Scientist: The target is Elongation factor Tu-type domain-containing protein from Thermococcus: MGLFDVFKKREKEVQIFSRKSVGKFKVEKTFKIFGKEVLVGEVIEGVIYPGYKIKGERAALIREIQRDRQEVDFALEYDKVALVLDGKLNPKVGEILEVYQS

The starting antibody Fv, numbered sequentially along each chain, is: VH: EVQLVESGGGLVQPGGSLRLSCAASGFTFSRFGMNWVRQAPGKGLEWVGEISTTSSGGTTHYAESVKGRFTISRDDSKNSLYLQMNSLKTEDTAVYYCARDPLDDGPSRNVENFLDPWGQGTTVTVSS VL: DIVMTQTPLSLSVTPGQPASISCKSSQSLGDDNIASNLNWVLQKPGQSPQRLIYEVSNRLSGVPDRFSGSGSGTDFTLKISRVEAEDVGVYYCMQLVESVTFGQGTKLEIK

In silico complex, binder last:
């Protein structure tokens, strides 16, 4: 039943344990680079840290946050940032996504 | 100023081995994945392979033409990238360039960027 | 792997005349929601490759405005409105969406 150990690719299903969102992110642009999905947009609510999770139809881990093309430790409400994801969301332009601490 | 300097090229017989180096300066080397690209005489550019940052696992990927024969490694304490080439073939004759990965966990200013400026290259000639 | 196909493979252009280079990818590089990570690189004679255009149409600093890029999906174009002698070299399209692949190159010559 674990026949195709290529099931390891499905191990990137990120789970959200928290029931309460800690932030919201509005997507302005998405691109892919070197196999990673990057969301460019604005924090419209809350504070976002690397290691938090972001949810569309699926969830992804926020691996890194960049502001003004520099890595930052967090993003504040109204910051325009890029979120480098571990996982794939493929959101629509203009979509507002919920962010979770865990 | 970002600088990449390749070295270690030379003349080698088919079946031989050679180790190329790429010395980096002007940026935080450990925060970037790195690539090798080559160009055979009179031909176009060909990607050879990549290595991720150590924090991302130091994983490597290779073009099919070199898989199993070439090994990419890095030494972050020396700001250096390496290409170990074994079982060399005449079709491996090329100028070899290193280039910085445009997206990585580091302080990249533009996640939408290219492979960065390339070094001057080092020439490998595989001939009997 | 995403295959990149350039046409033409060689151009000979009178100075001051326009040039156009086509690049086609075997898979879409983007869509309405995903910006296309398609790039152009120039290798001048005797030099290392240098960056020209990223994300289809954005010129790098120092690249003259006579260079422009356009396209979407699988079809992309680099145009030079008025070719100058310093523009000679080989032009490559390059995708960074999944690993790295280059087009075959287009050699631009002056005549």
């Amino acid at each position: 039943m674990g026949l195709f150990d290529v099931f390891k690719k499905r191990e990137k299903e990120v789970q959200i344990f928290s029931r309460k969102s800690v932030g919201k992110f509005k997507v302005e642009k998405t691109f892919k680079i070197f196999g990673k999905e990057v969301l460019v947009g604005e924090v419209i609510e809350g504070v976002i840290y690397p290691g938090y999770k972001i949810k569309g139809e699926r969830a992804a881990l926020i691996r890194e946050i960049q502001r003004d093309r520099q890595e930052v430790d967090f993003a504040l409400e109204y910051d325009k940032v890029a979120l480098v994801l571990d996982g794939k969301l493929n959101p629509k332009v203009g979509e507002i996504l919920e962010v979770y601490q865990s | 100023e970002v600088q990449l300097v390749e070295s270690g090229g030379g003349l080698v017989q088919p079946g031989g081995s050679l180790r190329l180096s790429c010395a980096a300066s002007g940026f935080t080397f450990s925060r970037f994945g790195m690539n090798w690209v080559r160009q055979a005489p009179g031909k176009g550019l060909e990607w050879v392979g990549e290595i991720s940052t150590t924090s991302s696992g130091g994983t490597t990927h290779y073009a099919e033409s070199v898989k199993g024969r070439f090994t990419i490694s890095r030494d972050d304490s020396k700001n250096s990238l390496y290409l170990q080439m074994n079982s060399l073939k005449t079709e491996d004759t090329a100028v070899y360039y290193c280039a910085r990965d445009p997206l990585d966990d580091g302080p990249s200013r533009n996640v939408e960027n290219f492979l960065d400026p390339w070094g001057q290259g080092t020439t490998v000639t595989v001939s009997s | 792997d995403i295959v990149m196909t350039q046409t033409p493979l060689s151009l000979s252009v009178t100075p001051g005349q326009p040039a156009s280079i086509s690049c086609k990818s075997s898979q879409s590089l983007g869509d309405d929601n995903i910006a296309s990570n398609l790039n152009w690189v120039l290798q001048k004679p005797g030099q290392s490759p240098q960056r020209l255009i990223y994300e289809v149409s954005n010129r790098l600093s120092g690249v003259p405005d006579r260079f422009s890029g356009s396209g979407s999906g699988t079809d992309f174009t680099l145009k030079i409105s008025r070719v100058e002698a310093e523009d000679v070299g080989v032009y490559y399209c390059m995708q960074l969406v999944e690993s790295v692949t280059f087009g075959q190159g287009t050699k631009l010559e002056i005549k």

Colleague: All structures and binding effects here are computed predictions, not laboratory measurements.

Scientist: Does changing heavy Ser56 to Thr, heavy Leu103 to Ala and light Asn33 to Leu strengthen binding?

Colleague: No, predicted binding gets much weaker. Heavy Leu103 originally rests against target Ile33, and light Asn33 against target Lys92. Alanine may leave a hydrophobic gap, but this design cannot be placed reliably.

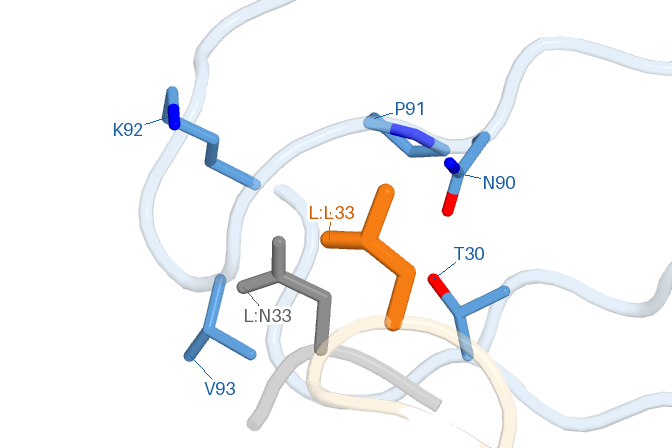
Light Asn33 to Leu overlaid near target Lys92, with the old side chain gray, the new orange and target residues blue. Each close-up shows one of several predicted models, with close polar atoms joined by dashes; a bond that most other predictions lack is treated as absent in the text.

Scientist: Do heavy Leu103 to Tyr and heavy Phe114 to Asp strengthen or weaken the complex?

Colleague: They are predicted to weaken it. One enlarges the side chain against target Ile33; the other adds charge where there is no stable contact. The resulting arrangement is too uncertain to explain the loss.

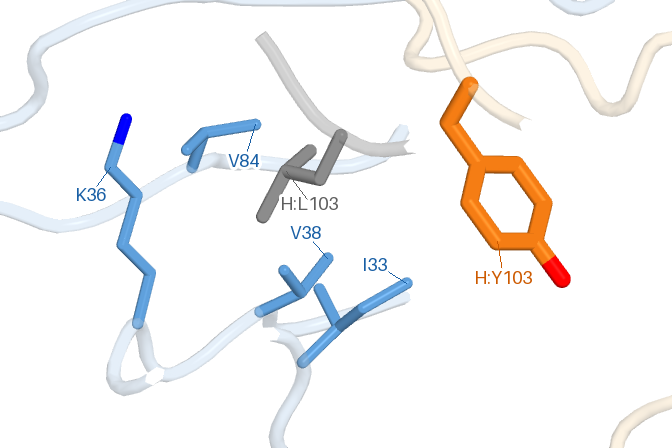
Heavy Leu103 to Tyr, overlaid near target Ile33 and Val84.

Scientist: Could heavy Val111 to Leu and light Ala35 to Ile give a tighter hold?

Colleague: No, a much looser predicted hold. Heavy Val111 meets target Phe31, while light Ala35 touches target Lys29 and bonds backbone to backbone with Thr30. Larger side chains may crowd this area, though no dependable structure emerges.

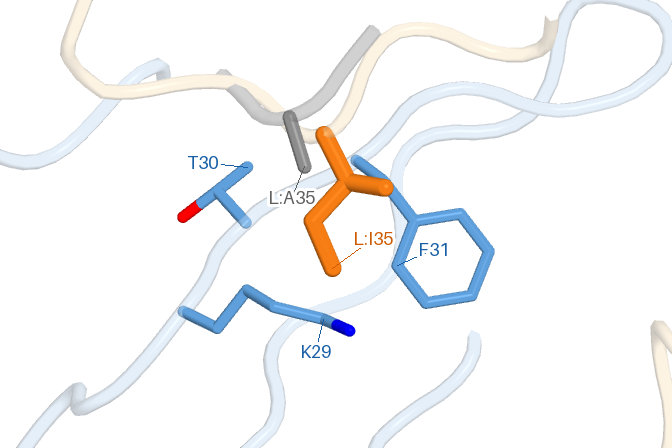
Light Ala35 to Ile, overlaid near target Lys29 and Thr30.

Scientist: Do light Ile34 to Asn, Ala35 to Asn and Tyr54 to Glu strengthen binding?

Colleague: No, modelled binding weakens. The first two put polar groups where nonpolar ones meet target Lys29, Phe31 and Lys32, possibly spoiling that packing. Their new contacts are uncertain.

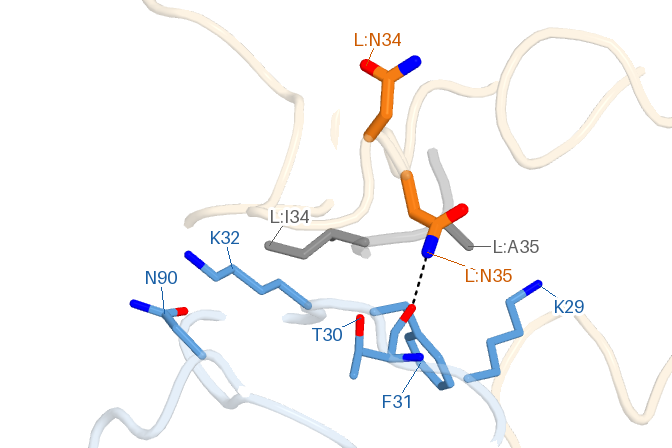
Light Ile34 and Ala35, each to Asn, near target Lys29 and Phe31.

Scientist: Do heavy Asp104 to Asn and Arg109 to Ser strengthen or weaken the complex?

Colleague: They strengthen it in the prediction, making this the working design. Heavy Asp104 only grazes target Glu64 and Gln66, whereas neutral Asn104 lies against target Phe31, perhaps an easier neighbor without the charge. Heavy position 109 has no consistent contact either way. The binder shifts, and heavy Arg31 loses its salt bridge to target Glu71.

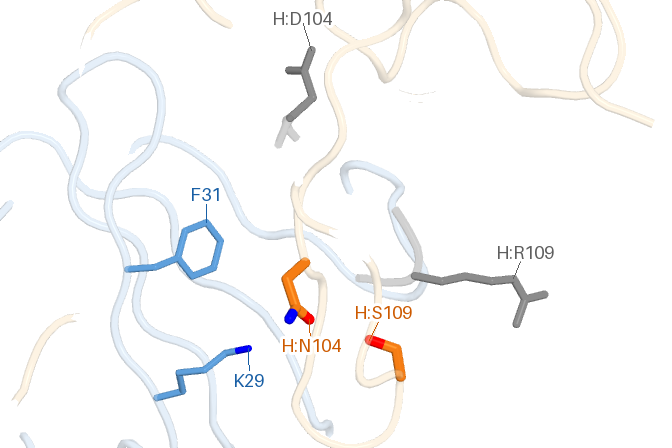
Heavy Asp104 to Asn and Arg109 to Ser, overlaid with target Lys29 and Phe31.

Scientist: Could heavy Asp105 to Glu, light Ile34 to Leu and light Asn37 to Ser tighten the hold?

Colleague: No, the predicted hold stays similar, so none is kept. Heavy Asp105 sits near the like-charged target Asp68, while Glu forms a salt bridge with target Arg69. Light Leu34 still meets target Phe31, and light Ser37 preserves the hydrogen bond to target Lys32's backbone. The contacts don't explain why better charge pairing brings no gain.

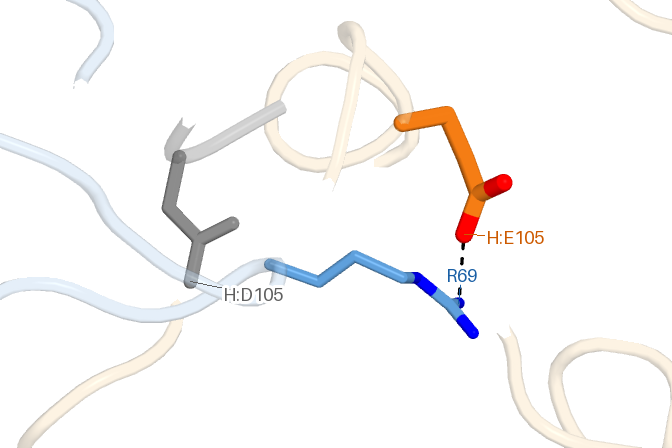
Heavy Asp105 to Glu, overlaid near target Arg69.

Scientist: Do heavy Val111 to Tyr and light Ile34 to Ser strengthen binding?

Colleague: No, computed binding gets weaker. Heavy Tyr111 reaches target Phe31, but light Ser34 gives up isoleucine's packing against target Phe31 and Lys32. That loss may outweigh the new aromatic contact.

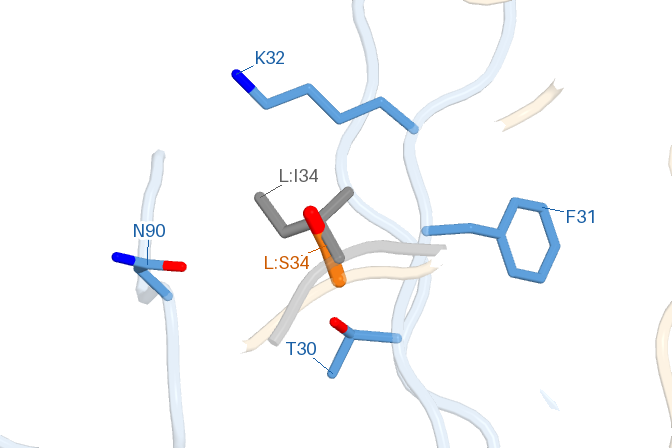
Light Ile34 to Ser near target Phe31 and Lys32.

Scientist: Do heavy Asp105 to Leu and Phe114 to Asp strengthen or weaken the complex?

Colleague: They greatly strengthen the modelled complex, and both join the working design. Heavy Leu105 replaces a charge near target Asp68 with packing against target Phe31 and Gln66. Heavy Asp114 forms a salt bridge with target Arg69, where phenylalanine has no lasting contact. Relieved repulsion and new attraction may both contribute.

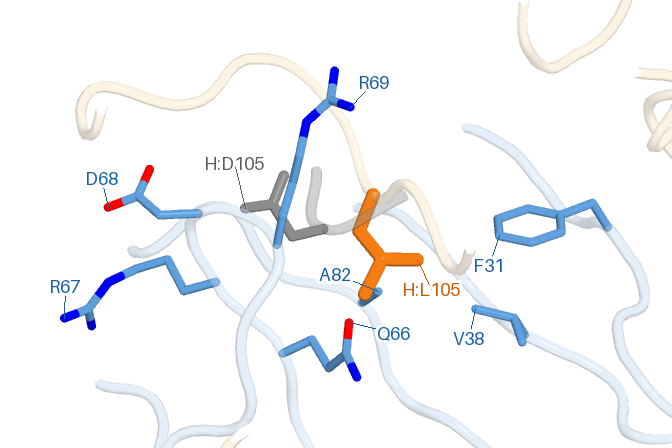
Heavy Asp105 to Leu among target Phe31, Gln66 and Asp68.

Scientist: Could heavy Phe32 to Ser, Leu103 to Asp and Asp114 to Glu tighten the hold?

Colleague: No, the expected hold is similar, and the working design stands. Packing against target Gln70 and Ile33 disappears at these positions, as does the bridge to target Arg69. Heavy Ser56 gains a hydrogen bond to target Glu71, but the contacts don't fully explain this tolerance.

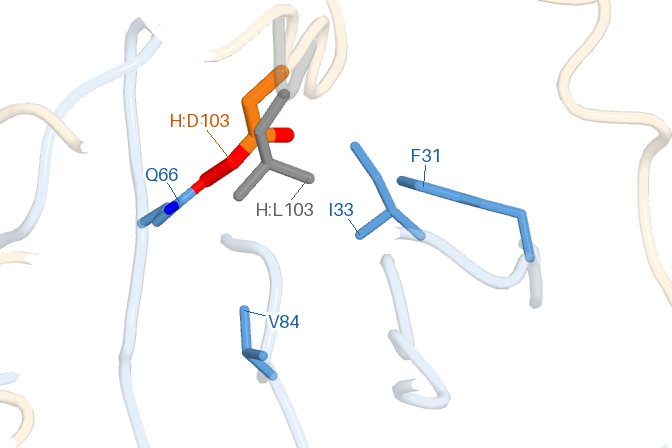
Heavy Leu103 to Asp near target Ile33 and Gln66.

Scientist: Do heavy Leu103 to Tyr, heavy Leu105 to Asp and light Ile34 to Thr strengthen binding?

Colleague: Yes, predicted binding strengthens, and all three carry forward. Heavy Tyr103 keeps target Ile33 and adds Gln66, which heavy Asp105 also touches, though it loses target Phe31. Light Thr34 retains packing against target Phe31 and hydrogen-bonds to Thr30, plausibly because threonine offers both a methyl and a hydroxyl. Heavy Tyr103 and Asp114 fare worse together in the starting design, so their surroundings seem to matter.

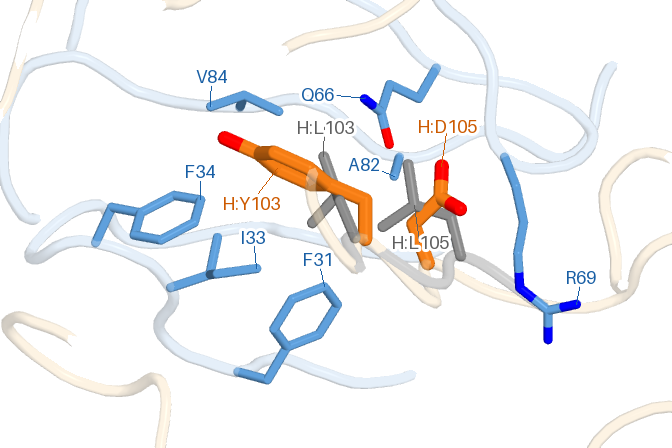
Heavy Leu103 to Tyr and Leu105 to Asp near target Ile33 and Gln66.

Scientist: Do heavy Arg31 to Ser, heavy Tyr103 to Leu and light Leu96 to Phe strengthen or weaken the complex?

Colleague: They sharply weaken the predicted complex, leaving its geometry unclear. Serine cannot reproduce heavy Arg31's salt bridge to target Asp73. The other mutations both reshape side chains touching target Ile33, so the cause could lie in either area.

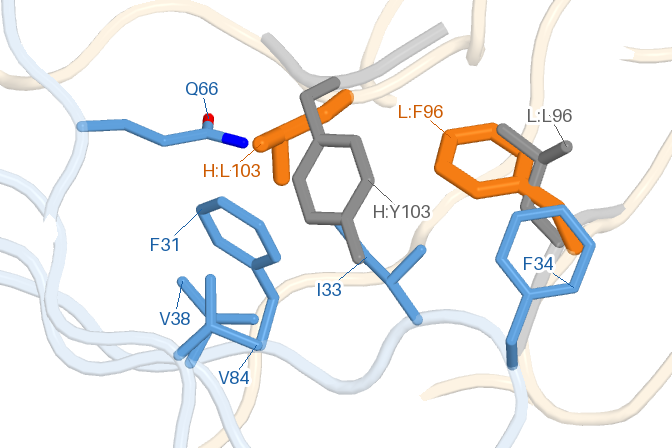
Heavy Tyr103 to Leu and light Leu96 to Phe around target Ile33.

Scientist: Could reverting heavy Asn104 to Asp and Asp114 to Phe tighten the hold?

Colleague: No, the computed hold is far looser. Heavy Phe114 touches target Arg69 but cannot pair with its charge, while heavy position 104 remains marginal. Heavy His61 and Asp101 also lose target Phe34, suggesting that the disturbance spreads.

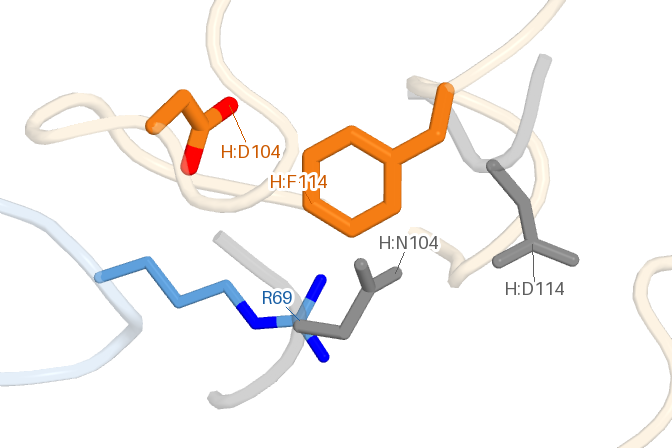
Heavy Asn104 to Asp and Asp114 to Phe, overlaid near target Arg69.

Scientist: Do heavy Gly106 to Leu and light Ala35 to Trp strengthen binding?

Colleague: No, predicted binding gets much weaker. Both larger side chains newly reach target Phe31, but heavy Thr53, Ser56 and His61 lose packing against target Glu71, Glu64 and Phe34, respectively. Extra bulk in one patch may pry others apart.

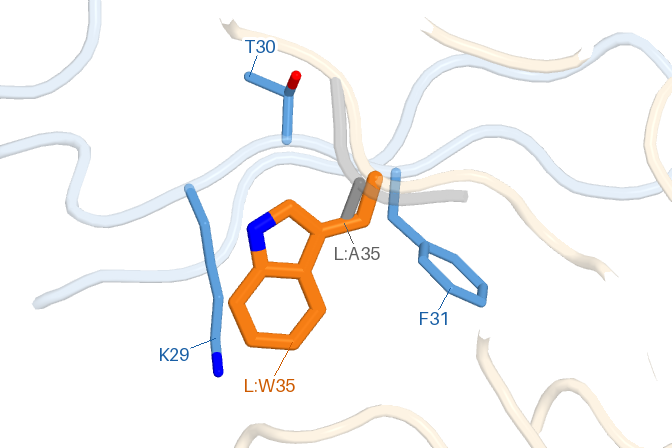
Light Ala35 to Trp beside target Lys29 and Phe31.

Scientist: Do heavy Asp105 to Glu and Ser109 to Ile strengthen or weaken the complex?

Colleague: They are expected to weaken it greatly. Heavy position 105 moves from target Gln66 to Arg69. In the working design, heavy Ser109 now hydrogen-bonds to target Asp68; isoleucine lacks its hydroxyl and loses the contact. Heavy Asn113 loses its bond there too, so the loop may lose an anchor.

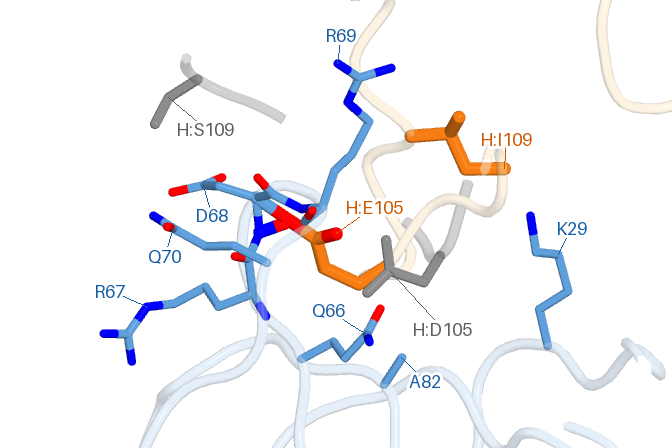
Heavy Asp105 to Glu and Ser109 to Ile near target Gln66, Asp68 and Arg69.

Scientist: Could heavy Ser56 to Tyr, light Tyr54 to Arg and light Val100 to Leu tighten the hold?

Colleague: No, the modelled hold is much looser. Heavy Tyr56 covers more surface but drops serine's hydrogen bond to target Glu64. Light Arg54 loses tyrosine's contacts with target Arg69, perhaps through charge repulsion, and light Leu100 only brushes target Phe34, against which valine packs.

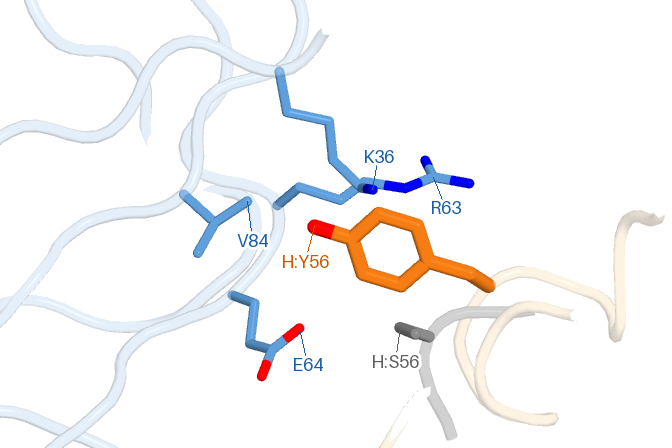
Heavy Ser56 to Tyr, overlaid near target Arg63 and Glu64.

Scientist: Do heavy Arg31 to Tyr and light Asn33 to Val strengthen binding?

Colleague: No, predicted binding falls steeply, with no trustworthy placement. Tyrosine removes the charge that pairs with target Asp73. Branched valine might disturb light Asn33's backbone bond to target Thr30 and its packing against target Lys92.

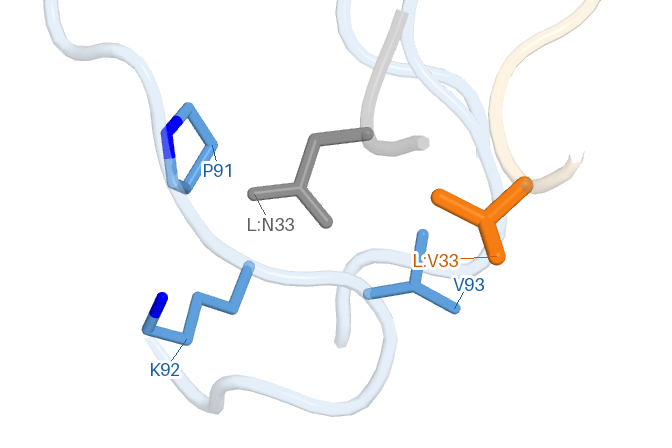
Light Asn33 to Val, overlaid near target Pro91 and Lys92.

Scientist: Which design comes out best overall?

Colleague: The one carrying heavy Leu103 to Tyr, Asp104 to Asn, Arg109 to Ser and Phe114 to Asp, plus light Ile34 to Thr. Its predicted binding is far better than at the start, and its interface is modelled with confidence: VH: EVQLVESGGGLVQPGGSLRLSCAASGFTFSRFGMNWVRQAPGKGLEWVGEISTTSSGGTTHYAESVKGRFTISRDDSKNSLYLQMNSLKTEDTAVYYCARDPYNDGPSSNVENDLDPWGQGTTVTVSS VL: DIVMTQTPLSLSVTPGQPASISCKSSQSLGDDNTASNLNWVLQKPGQSPQRLIYEVSNRLSGVPDRFSGSGSGTDFTLKISRVEAEDVGVYYCMQLVESVTFGQGTKLEIK

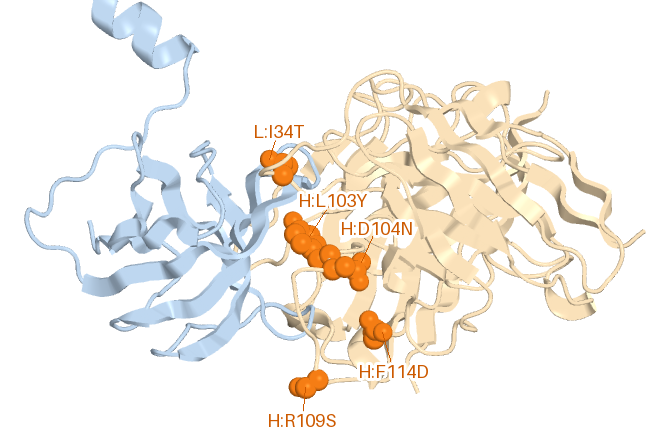
The final complex, with the target pale blue, the binder pale orange and mutated side chains as orange spheres.

Scientist: What does this target want from a binder?

Colleague: The predictions favor light-chain hydrogen bonds along the target backbone from Thr30 to Gly35, with small light Ala35 and with light Thr34 against target Phe31. Hydrophobic target Ile33 and Phe34 are covered by heavy Tyr103 and light Leu96 and Val100. Around them, opposite charges pair: heavy Arg31 with target Asp73, heavy Asp114 with target Arg69, and light Glu55 with target Lys29. Small polar heavy Ser56 and Ser109 suit target Glu64 and Asp68, and light Tyr54 suits target Arg69.

The predictions disfavor designs that enlarge light Ala35 or heavy Ser56 and Gly106, remove heavy Arg31, or make light Asn33 or heavy Ser109 hydrophobic. Because the mutations all come in groups, each single-position preference remains an inference.